# Design review: a 90-residue minibinder against an actinomycete MerR family regulator

The most distinctive feature of this site is a tryptophan on a target helix, a broad aromatic surface for a binder to cover. Around it lie a methionine, also helical, a proline-rich loop, and a second loop carrying acidic residues. The target is a MerR family transcriptional regulator from Actinomycetes, possibly only one domain of it. All structures and outcomes below were computed by a prediction model, and none has been tested at the bench.

Target sequence: MPREIPPQTYVCLRGTVADYSAEGELWQRFMPALQEQGIVPTGPGGCIEHDGEFRESDVDESVFLPVAPGTTAREPLTVHEFPSRRAVVATVTGPYAESIPRAHEAIAEFLTEHGLSAARVDDDVATHHFNVYLDDPGVTNEADLETAVHLPVR

Starting binder sequence: GDDDDDYVLSGLFILKDGRVIKATVKGKTKFEIEFDKDDLKNIQSALVFIYPKDDPDNFTFLVLNKLNKDLENNKLIIKVKEPPEPSKYR

In silico complex, binder last:
């Protein structure tokens, strides 16, 4: 079932990384900047995948944490105010390299079964698919990591 | 013991109503933070930084949205890998 996602405000750091397994490089830059700026998150963070198709290299993504509406940030951080959105969400468990592809397969099957299409517009980041990481790998074993993969739909 | 407390955990503990409680504790892989019972019940998430006590620039961070609460002893319990490693989602 598609979900109605309420309006959300994300503080973000966007960059290009070598591949999907290099997302941690953005987190390493993001978290010190967040702390320095005194920004307080309101929930679980994630990663927006800006590319329209799978890439083997030069992956464009934003790491994010949700924040209260009206939150401001200084470089290198940016703030996005997202409207209410419809999305198909698949929550999966396990190591990211294994579970996230399964989420995308399930979402693709759901879209076909229900005649839905992705909302994606290349220059509208609100329409890009994103992961919400419900568990932190520093305290949770890989086999137990829960990830909610979101695909905005029309 | 003190000899086992190689690290400092400095954290922001976010309550359901939006209040933020700051706390700092020492530990190695297990960190126990005492809170008033009502506050502990209402802590929803935490942003924590863990660093060696003699090298605070070498820190790791965790974003915690599922919390291990010992309500009988008014403690929040955070257990990490040794050595603590940064959260490198995906």
């Amino acid at each position: 079932m598609p979900r109605e996602i309420p309006p959300q405000t994300y503080v973000c750091l966007r960059g290009t990384v070598a591949d999907y397994s290099a997302e941690g490089e953005l987190w390493q830059r993001f978290m010190p900047a967040l702390q320095e700026q005194g920004i307080v998150p309101t929930g679980p963070g994630g990663c927006i995948e800006h590319d329209g198709e799978f890439r083997e290299s030069d992956v464009d993504e934003s790491v994010f944490l949700p924040v209260a509406p009206g939150t401001t940030a200084r470089e290198p951080l940016t703030v996005h105010e997202f409207p209410s959105r419809r999305a198909v969400v698949a929550t999966v468990t396990g190591p990211y390299a294994e579970s996230i592809p399964r989420a995308h397969e399930a979402i693709a099957e759901f879209l076909t079964e229900h005649g839905l299409s992705a909302a994606r517009v290349d220059d509208d980041v609100a329409t890009h698919h994103f992961n919400v990481y419900l568990d932190d790998p520093g305290v949770t074993n890989e086999a137990d990591l829960e990830t909610a993969v979101h695909l905005p739909v029309r | 013991g003190d000899d086992d407390d190689d690290y400092v955990l400095s954290g922001l503990f976010i309550l359901k109503d939006g209040r933020v409680i700051k706390a700092t504790v020492k530990g190695k892989t297990k960190f126990e933070i005492e809170f008033d019972k009502d506050d502990l019940k209402n802590i929803q998430s935490a942003l924590v930084f863990i660093y060696p006590k003699d090298d605070p620039d070498n820190f790791t961070f965790l974003v915690l949205n599922k919390l291990n609460k010992d309500l009988e002893n008014n403690k929040l319990i955070i257990k990490v890998k040794e050595p603590p490693e940064p959260s490198k989602y995906r």

The tryptophan is target Trp27, the methionine is Met31, and the loops are centered on Pro41 and Asp136. The starting binder reached them mainly through strands 4 and 5 and its C-terminal tail. It served as the first reference, the design against which each mutant was compared.

## 1. p.Val63Trp/p.Lys66Phe

Note on p.Val63Trp/p.Lys66Phe: predicted binding went down, by a large margin, and the reference was kept. Val63, on binder strand 5, had rested against target Met31 and Leu65, with its backbone hydrogen-bonded to Asp136. Lys66, in the loop that follows, had paired its charge with Asp135 and Glu146. Neither new side chain could be placed reliably. Tryptophan was probably too bulky for the valine's position, though the loss of the lysine's charge may have mattered as well.

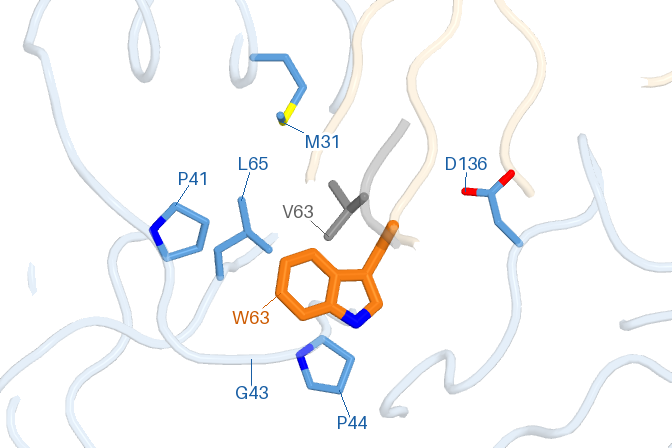
Close-up of p.Val63Trp near target Met31, Leu65 and Asp136, with the old side chain gray, the new one orange and target residues blue. Throughout, dashed lines are the polar contacts of just the one model drawn; a bond that most other predictions lack is treated as absent in the text.

## 2. p.Leu62Glu/p.Lys81Ala

In simulations of the complex, the p.Leu62Glu/p.Lys81Ala mutant was predicted to bind far less favorably than the reference, which stayed in place. Leu62, on strand 5, had covered target Asp136 and Gly138. Lys81, in a loop, had used its side chain to hydrogen-bond the backbone of Pro137. The model gave no dependable placement for either replacement. A likely factor was glutamate's negative charge close to Asp136, but the loss of the lysine could not be separated from it.

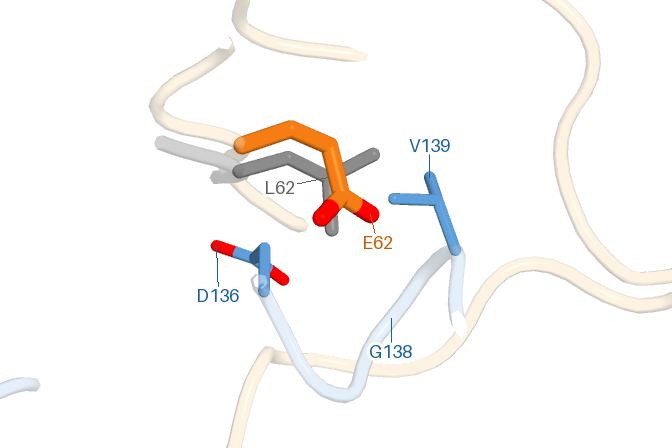
Close-up of p.Leu62Glu with target Asp136, Gly138 and Val139.

## 3. p.Phe61Gly/p.Lys66Ser

The p.Phe61Gly/p.Lys66Ser mutant's engagement with the target was predicted to fade badly, so the reference did not change. Phe61, on strand 5, had lain across Trp27, Gln28 and Met31. Glycine left only a faint touch on Met31 and Asp136. Ser66 held no lasting contact where Lys66 had bridged to Asp135 and Glu146. New contacts from Phe49 to Met31 and from Tyr89 to Glu23 and Gly24 did not make up the difference. The mutant had lost both an aromatic ring and a charge, and the pair did not show which cost more.

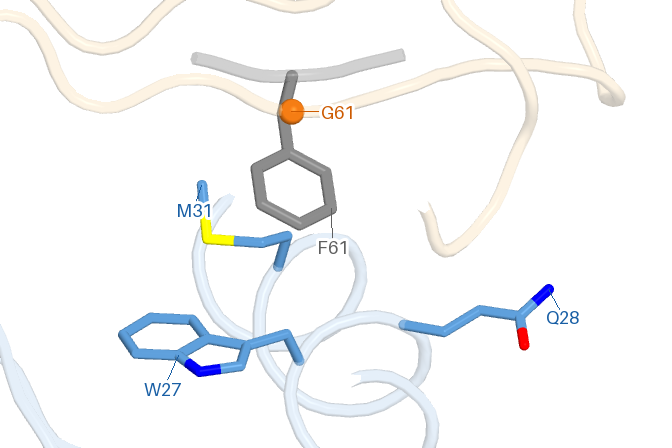
Close-up of p.Phe61Gly with target Trp27, Gln28 and Met31.

## 4. p.Val63Leu/p.Arg90Ile

For this binder, p.Val63Leu/p.Arg90Ile was predicted to be binding-neutral, and the reference was retained. Leu63 kept the valine's contacts with Met31 and Leu65, kept the backbone hydrogen bond to Asp136, and added Trp27. Arg90, at the C-terminal end, had bridged to target Glu49 and reached Tyr20, Glu23, Tyr96 and Ile100. Ile90 gave up the salt bridge and lay instead against Glu23, Trp27, Tyr96 and Tyr133. Nonpolar contact with those aromatic residues may have offset the lost charge pair.

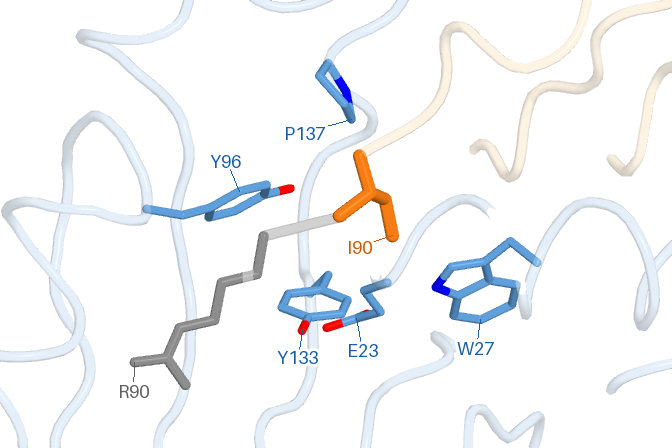
Close-up of p.Arg90Ile with target Glu23, Trp27, Tyr96 and Tyr133, the old binder laid onto the new pose.

## 5. p.Leu62Arg/p.Ser87Lys

One would expect the p.Leu62Arg/p.Ser87Lys mutant to bind the target much more weakly than the reference, which therefore stood. Leu62 had covered Asp136 and Gly138, and Ser87, in the C-terminal loop, had hydrogen-bonded to Asp136. The position of both new side chains was left uncertain. Arginine could in principle attract Asp136, yet the prediction was as poor as with glutamate at 62. That suggests the site needs a nonpolar side chain there, although Ser87Lys may have contributed.

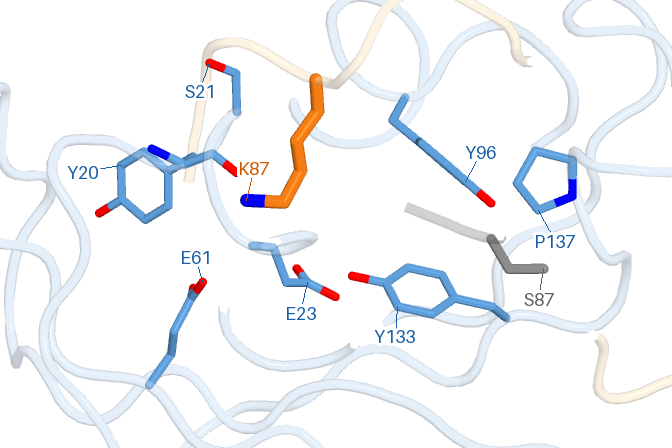
Close-up of p.Ser87Lys near target Glu23, Glu61, Tyr96 and Tyr133, the mutant laid onto the earlier design's pose.

## 6. p.Gln44Glu/p.Tyr89Glu

Note on p.Gln44Glu/p.Tyr89Glu: predicted binding stayed put, and the reference was not replaced. Gln44, on strand 4, had only grazed target Thr42, and Glu44 lost even that. Tyr89, in the C-terminal tail, had covered Trp27, Tyr133, Asp136 and Pro137 and hydrogen-bonded to Asp136. Glu89 kept little more than a light touch on Gly24. Such a loss would normally look costly. New contacts from Phe49 to Met31, and from Leu62 and Lys81 to Val139, may have compensated.

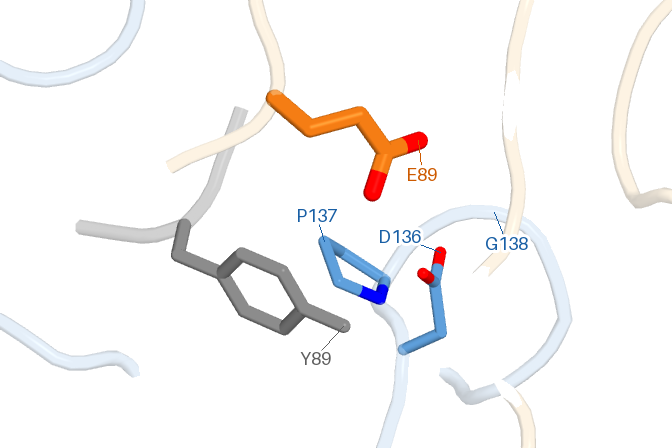
Close-up of p.Tyr89Glu with target Asp136, Pro137 and Gly138, the old binder laid onto the new pose.

## 7. p.Gln44Ser/p.Phe61His

In simulations of the complex, the p.Gln44Ser/p.Phe61His mutant was predicted to bind about as favorably as the reference, so nothing was carried forward. Ser44 had no steady partner, a small loss given how little Gln44 had contributed. His61 stayed against Trp27 and Met31 but let go of Gln28. Histidine is smaller than phenylalanine but still aromatic, which may be why it served. Tyr89 drew away from Trp27 and Tyr133, while Phe49 gained Met31 and Leu62 gained Val139.

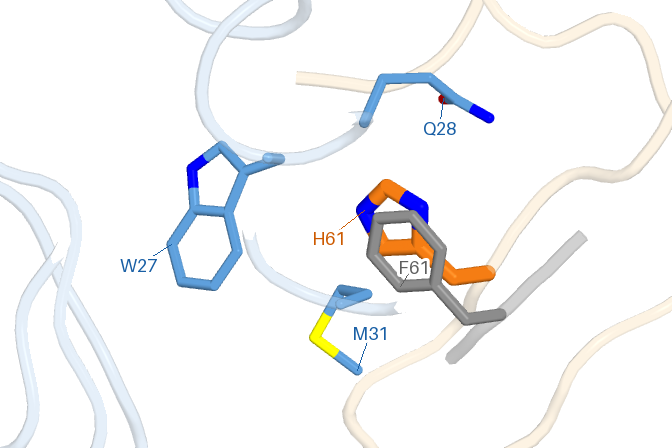
Close-up of p.Phe61His with target Trp27, Gln28 and Met31.

## 8. p.Val20Met/p.Arg90Gln

The p.Val20Met/p.Arg90Gln mutant's engagement with the target was predicted to fade, and the reference stayed. Val20, on strand 2, had rested against target Val40, and Met20 did the same. Gln90 kept only Tyr96 of the arginine's partners, losing Glu49, Tyr20, Glu23 and Ile100. Glutamine is uncharged and polar, so it probably offered neither arginine's salt bridge nor isoleucine's nonpolar surface. The methionine's share of the loss was not isolated.

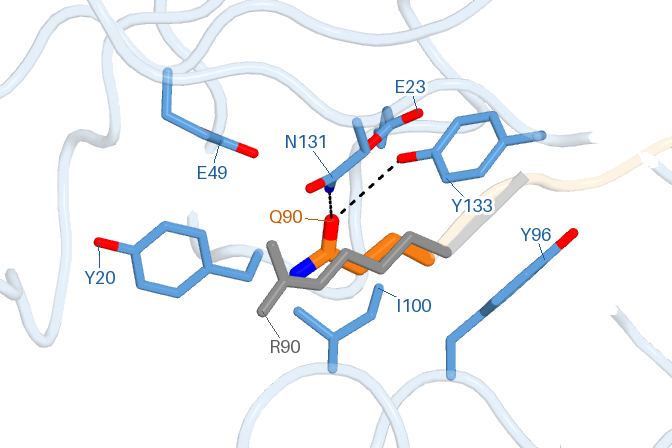
Close-up of p.Arg90Gln with target Tyr20, Glu23, Glu49, Tyr96 and Ile100.

## 9. p.Phe61Leu/p.Tyr89Met

For this binder, p.Phe61Leu/p.Tyr89Met was predicted to hinder binding severely, and the reference held. Phe61 had covered Trp27, Gln28 and Met31, while Tyr89 had spanned Trp27, Tyr133, Asp136 and Pro137. The model was unsure where either new side chain belonged. The mutant removed two aromatic rings near Trp27 at once, which may explain the size of the drop. Each position had tolerated another substitution in a different pairing, so neither change can be blamed alone.

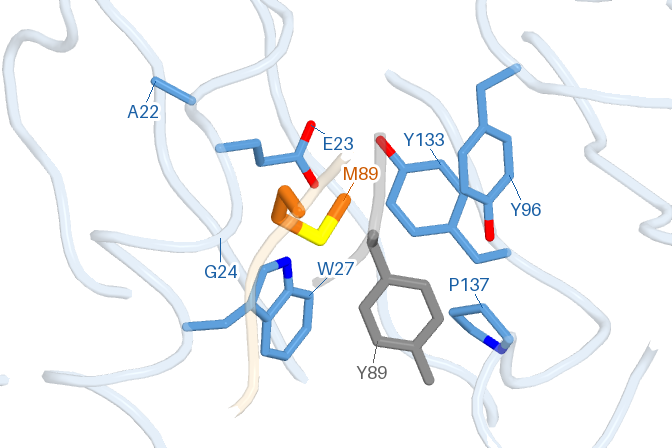
Close-up of p.Tyr89Met with target Trp27, Tyr96, Tyr133 and Pro137, the mutant laid onto the earlier design's pose.

## 10. p.Phe49Leu/p.Val80Thr

One would expect the p.Phe49Leu/p.Val80Thr mutant to bind the target more weakly than the reference, which was kept. Phe49, on strand 4, had rested against target Gln35, and Leu49 still did. Val80, in a loop, had brushed Gly138 and Val139, and Thr80 brushed only Gly138. Elsewhere, Val20 lost Val40 and Lys66 lost Leu134. Leucine's smaller, non-aromatic side chain may have supported the interface less well, but the direct contacts hardly explain the result.

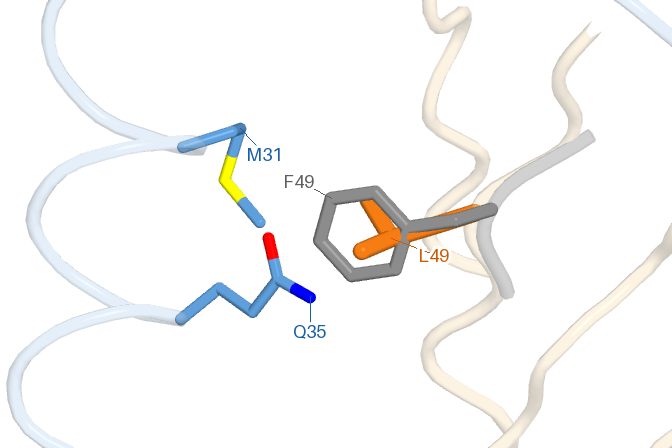
Close-up of p.Phe49Leu with target Met31 and Gln35.

## 11. p.Ile78Leu/p.Arg90Lys

Note on p.Ile78Leu/p.Arg90Lys: predicted binding went down, and the reference was unchanged. Ile78, on strand 7, had made only slight contact with target Val139, and so did Leu78. Lys90 kept Glu23 and Tyr96 and gained Tyr133, but its salt bridge to Glu49 was gone. Ser87 and Tyr89 also lost their hydrogen bonds to Asp136. Positive charge alone was apparently not enough at position 90, with the caveat that Ile78 had changed too.

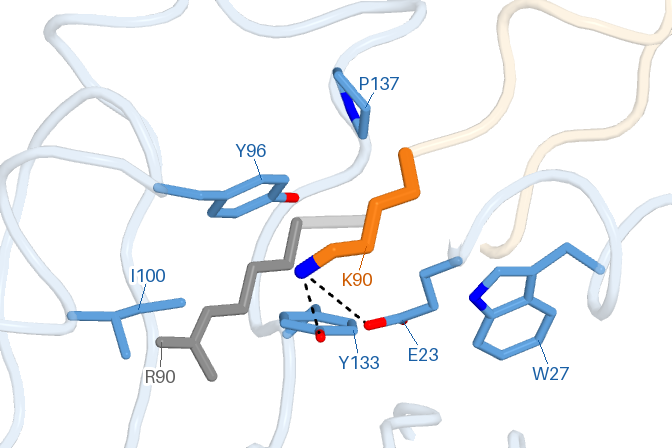
Close-up of p.Arg90Lys with target Glu23, Trp27, Tyr96, Ile100 and Tyr133, the old binder laid onto the new pose.

## 12. p.Phe61Thr/p.Lys66Arg

In simulations of the complex, the p.Phe61Thr/p.Lys66Arg mutant was predicted to bind less favorably than the reference, which remained in use. Thr61 kept Met31 but lost Trp27 and Gln28. Arg66 preserved the salt bridges to Asp135 and Glu146, giving up only Leu134. With the charge at 66 intact, the loss of the aromatic ring at 61 is the more likely cause, though still an inference from a paired change.

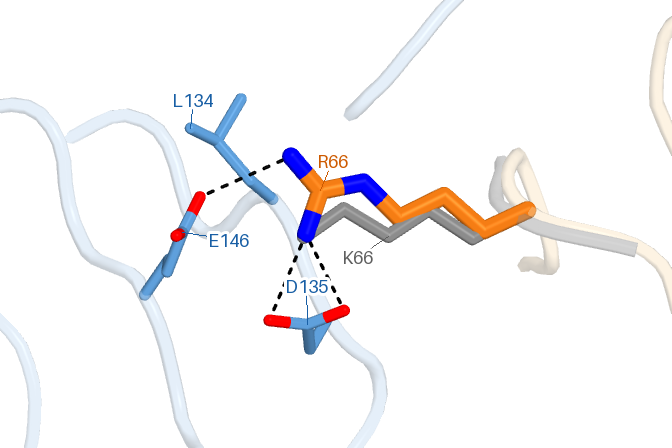
Close-up of p.Lys66Arg with target Leu134, Asp135 and Glu146.

## 13. p.Leu47Phe/p.Phe61Gly

The p.Leu47Phe/p.Phe61Gly mutant's engagement with the target was predicted to remain steady, and the reference was carried on. Leu47, on strand 4, had covered target Met31 and Pro41, and Phe47 held both. Gly61 again kept only a trace of contact with Met31. The larger ring at 47 may have compensated for the one removed at 61. This was a far milder result than glycine gave alongside Lys66Ser, so the empty position was not fatal in every setting.

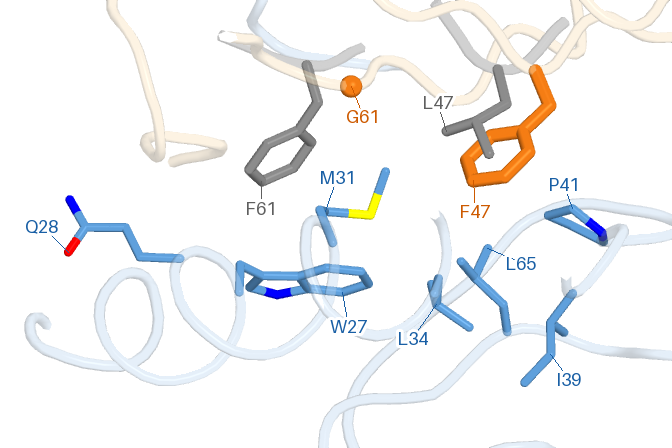
Close-up of p.Leu47Phe/p.Phe61Gly with target Trp27, Met31, Leu34 and Pro41.

## 14. p.Gln44Ser/p.Leu64Tyr

For this binder, p.Gln44Ser/p.Leu64Tyr was predicted to hinder binding severely, and the reference was kept. Leu64, on strand 5, had rested against target Asp136 and Val139, and Gln44 had barely met Thr42. Neither Ser44 nor Tyr64 settled into a trustworthy position. Ser44 had been harmless beside Phe61His, which points to Leu64Tyr. Tyrosine was probably too large for the space leucine had filled.

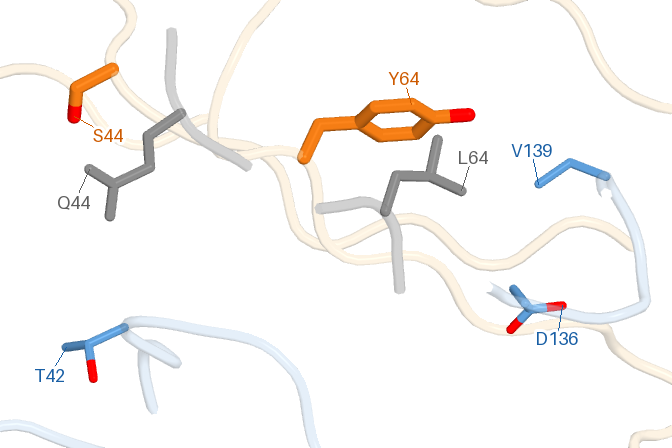
Close-up of p.Gln44Ser/p.Leu64Tyr with target Thr42, Asp136 and Val139.

## 15. p.Lys88Arg/p.Arg90Leu

One would expect the p.Lys88Arg/p.Arg90Leu mutant to bind the target just as tightly as the reference, which was left as it was. Lys88, in the C-terminal tail, had lain against target Gly24, while Arg88 lightly touched Asp136 and Pro137. Leu90 lost the bridge to Glu49 and made only loose contact with Tyr20, Ser21, Glu23, Tyr96 and Tyr133. As with isoleucine, a nonpolar side chain at 90 appeared acceptable among these tyrosines.

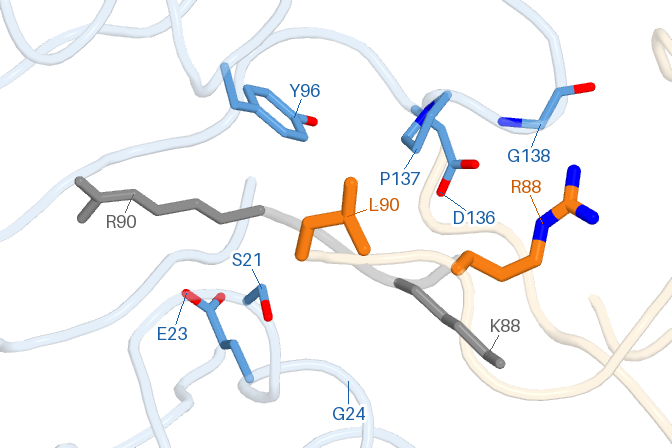
Close-up of p.Lys88Arg/p.Arg90Leu with target Glu23, Gly24, Tyr96, Asp136 and Pro137.

## 16. p.Ser45Asn/p.Val80Thr

Note on p.Ser45Asn/p.Val80Thr: predicted binding went up, and this mutant became the new reference. Ser45, on strand 4, had no steady partner on the target. The Asn45 side chain hydrogen-bonded to the backbone of Pro41. Thr80 brushed Gly138 and Val139 much as valine had, and Leu62 gained Val139. Asparagine's longer polar side chain probably helped by reaching the proline-rich loop, but the threonine's part was not tested separately.

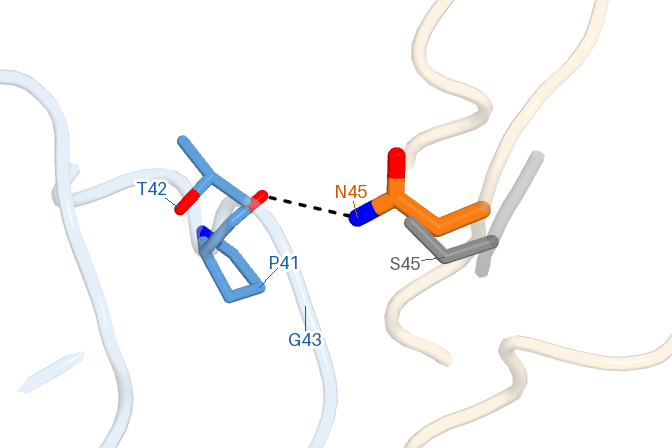
Close-up of p.Ser45Asn with target Pro41, Thr42 and Gly43.

## 17. p.Ile14Arg/p.Val48Ile

In simulations of the complex, the p.Ile14Arg/p.Val48Ile mutant, built on the Asn45/Thr80 design, was predicted to bind more favorably than that reference and replaced it. Ile14, on strand 1, had rested against target Val40. Arg14 kept that contact and added Thr42. Position 48, on strand 4, had no steady contact with the target before or after. Nearby, Leu12 gained Gly38 and Val40. Arginine's longer side chain may explain the wider reach, though Val48Ile could have acted indirectly. The predicted gain came despite the loss of Lys66's salt bridge to Glu146.

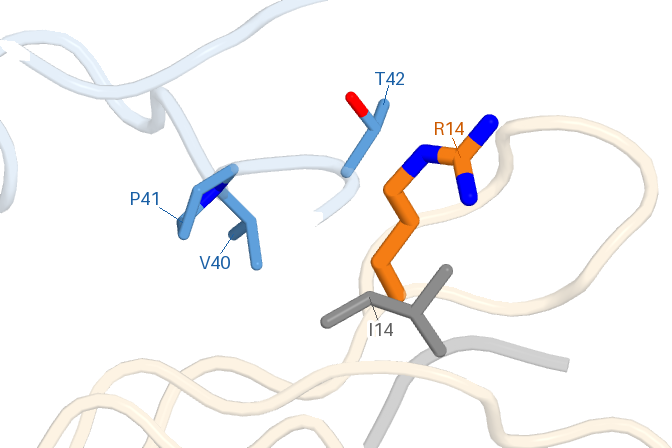
Close-up of p.Ile14Arg with target Val40, Pro41 and Thr42.

## The final design

Final binder sequence: GDDDDDYVLSGLFRLKDGRVIKATVKGKTKFEIEFDKDDLKNIQNALIFIYPKDDPDNFTFLVLNKLNKDLENNKLIIKTKEPPEPSKYR

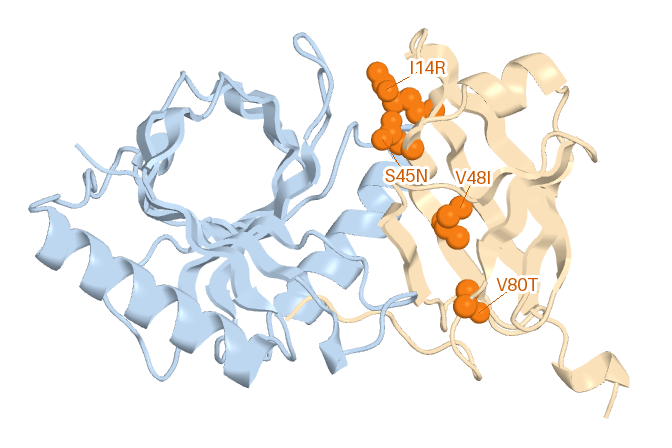
The whole final complex, with the target pale blue, the binder pale orange, and side chains that differ from the start shown as orange spheres.

This last mutant was the overall best, predicted to bind far better than the starting design. It carried four changes: p.Ile14Arg/p.Ser45Asn/p.Val48Ile/p.Val80Thr. In its final pose, the Asn45 side chain hydrogen-bonded to the backbone of Thr42 rather than that of Pro41.

## What this target wants from a binder

The predictions favor a nonpolar strand 5. Binder position 62, beside target Asp136 and Gly138, should stay leucine: both charged replacements came with large predicted losses, whatever their sign, though each had a partner change. Position 64 also favors leucine over tyrosine. Position 63 seems to accept valine or leucine, while tryptophan is best avoided.

Facing target Trp27 and Met31, position 61 is safest as an aromatic residue. Histidine was tolerated, whereas leucine and threonine appeared only in weaker-ranked mutants. Glycine held its own only alongside phenylalanine at 47. Phenylalanine at 49 is also worth keeping, though the evidence there is a single paired change.

Against the Pro41 loop, the predictions favor side chains with reach: asparagine at 45 and arginine at 14. Each arrived with a partner change, so their separate value remains open.

At position 90, arginine can pair with target Glu49, and isoleucine or leucine can take its place among the tyrosines. Glutamine and lysine looked poorer, again in paired changes. Tyr89 makes many contacts, yet the mutant replacing it with glutamate was predicted neutral, so its importance is uncertain. Lys66 is prudent to keep near Asp135, since every mutant that changed it did worse, but always together with another change. Position 44 carries little of the interface and appears free to vary.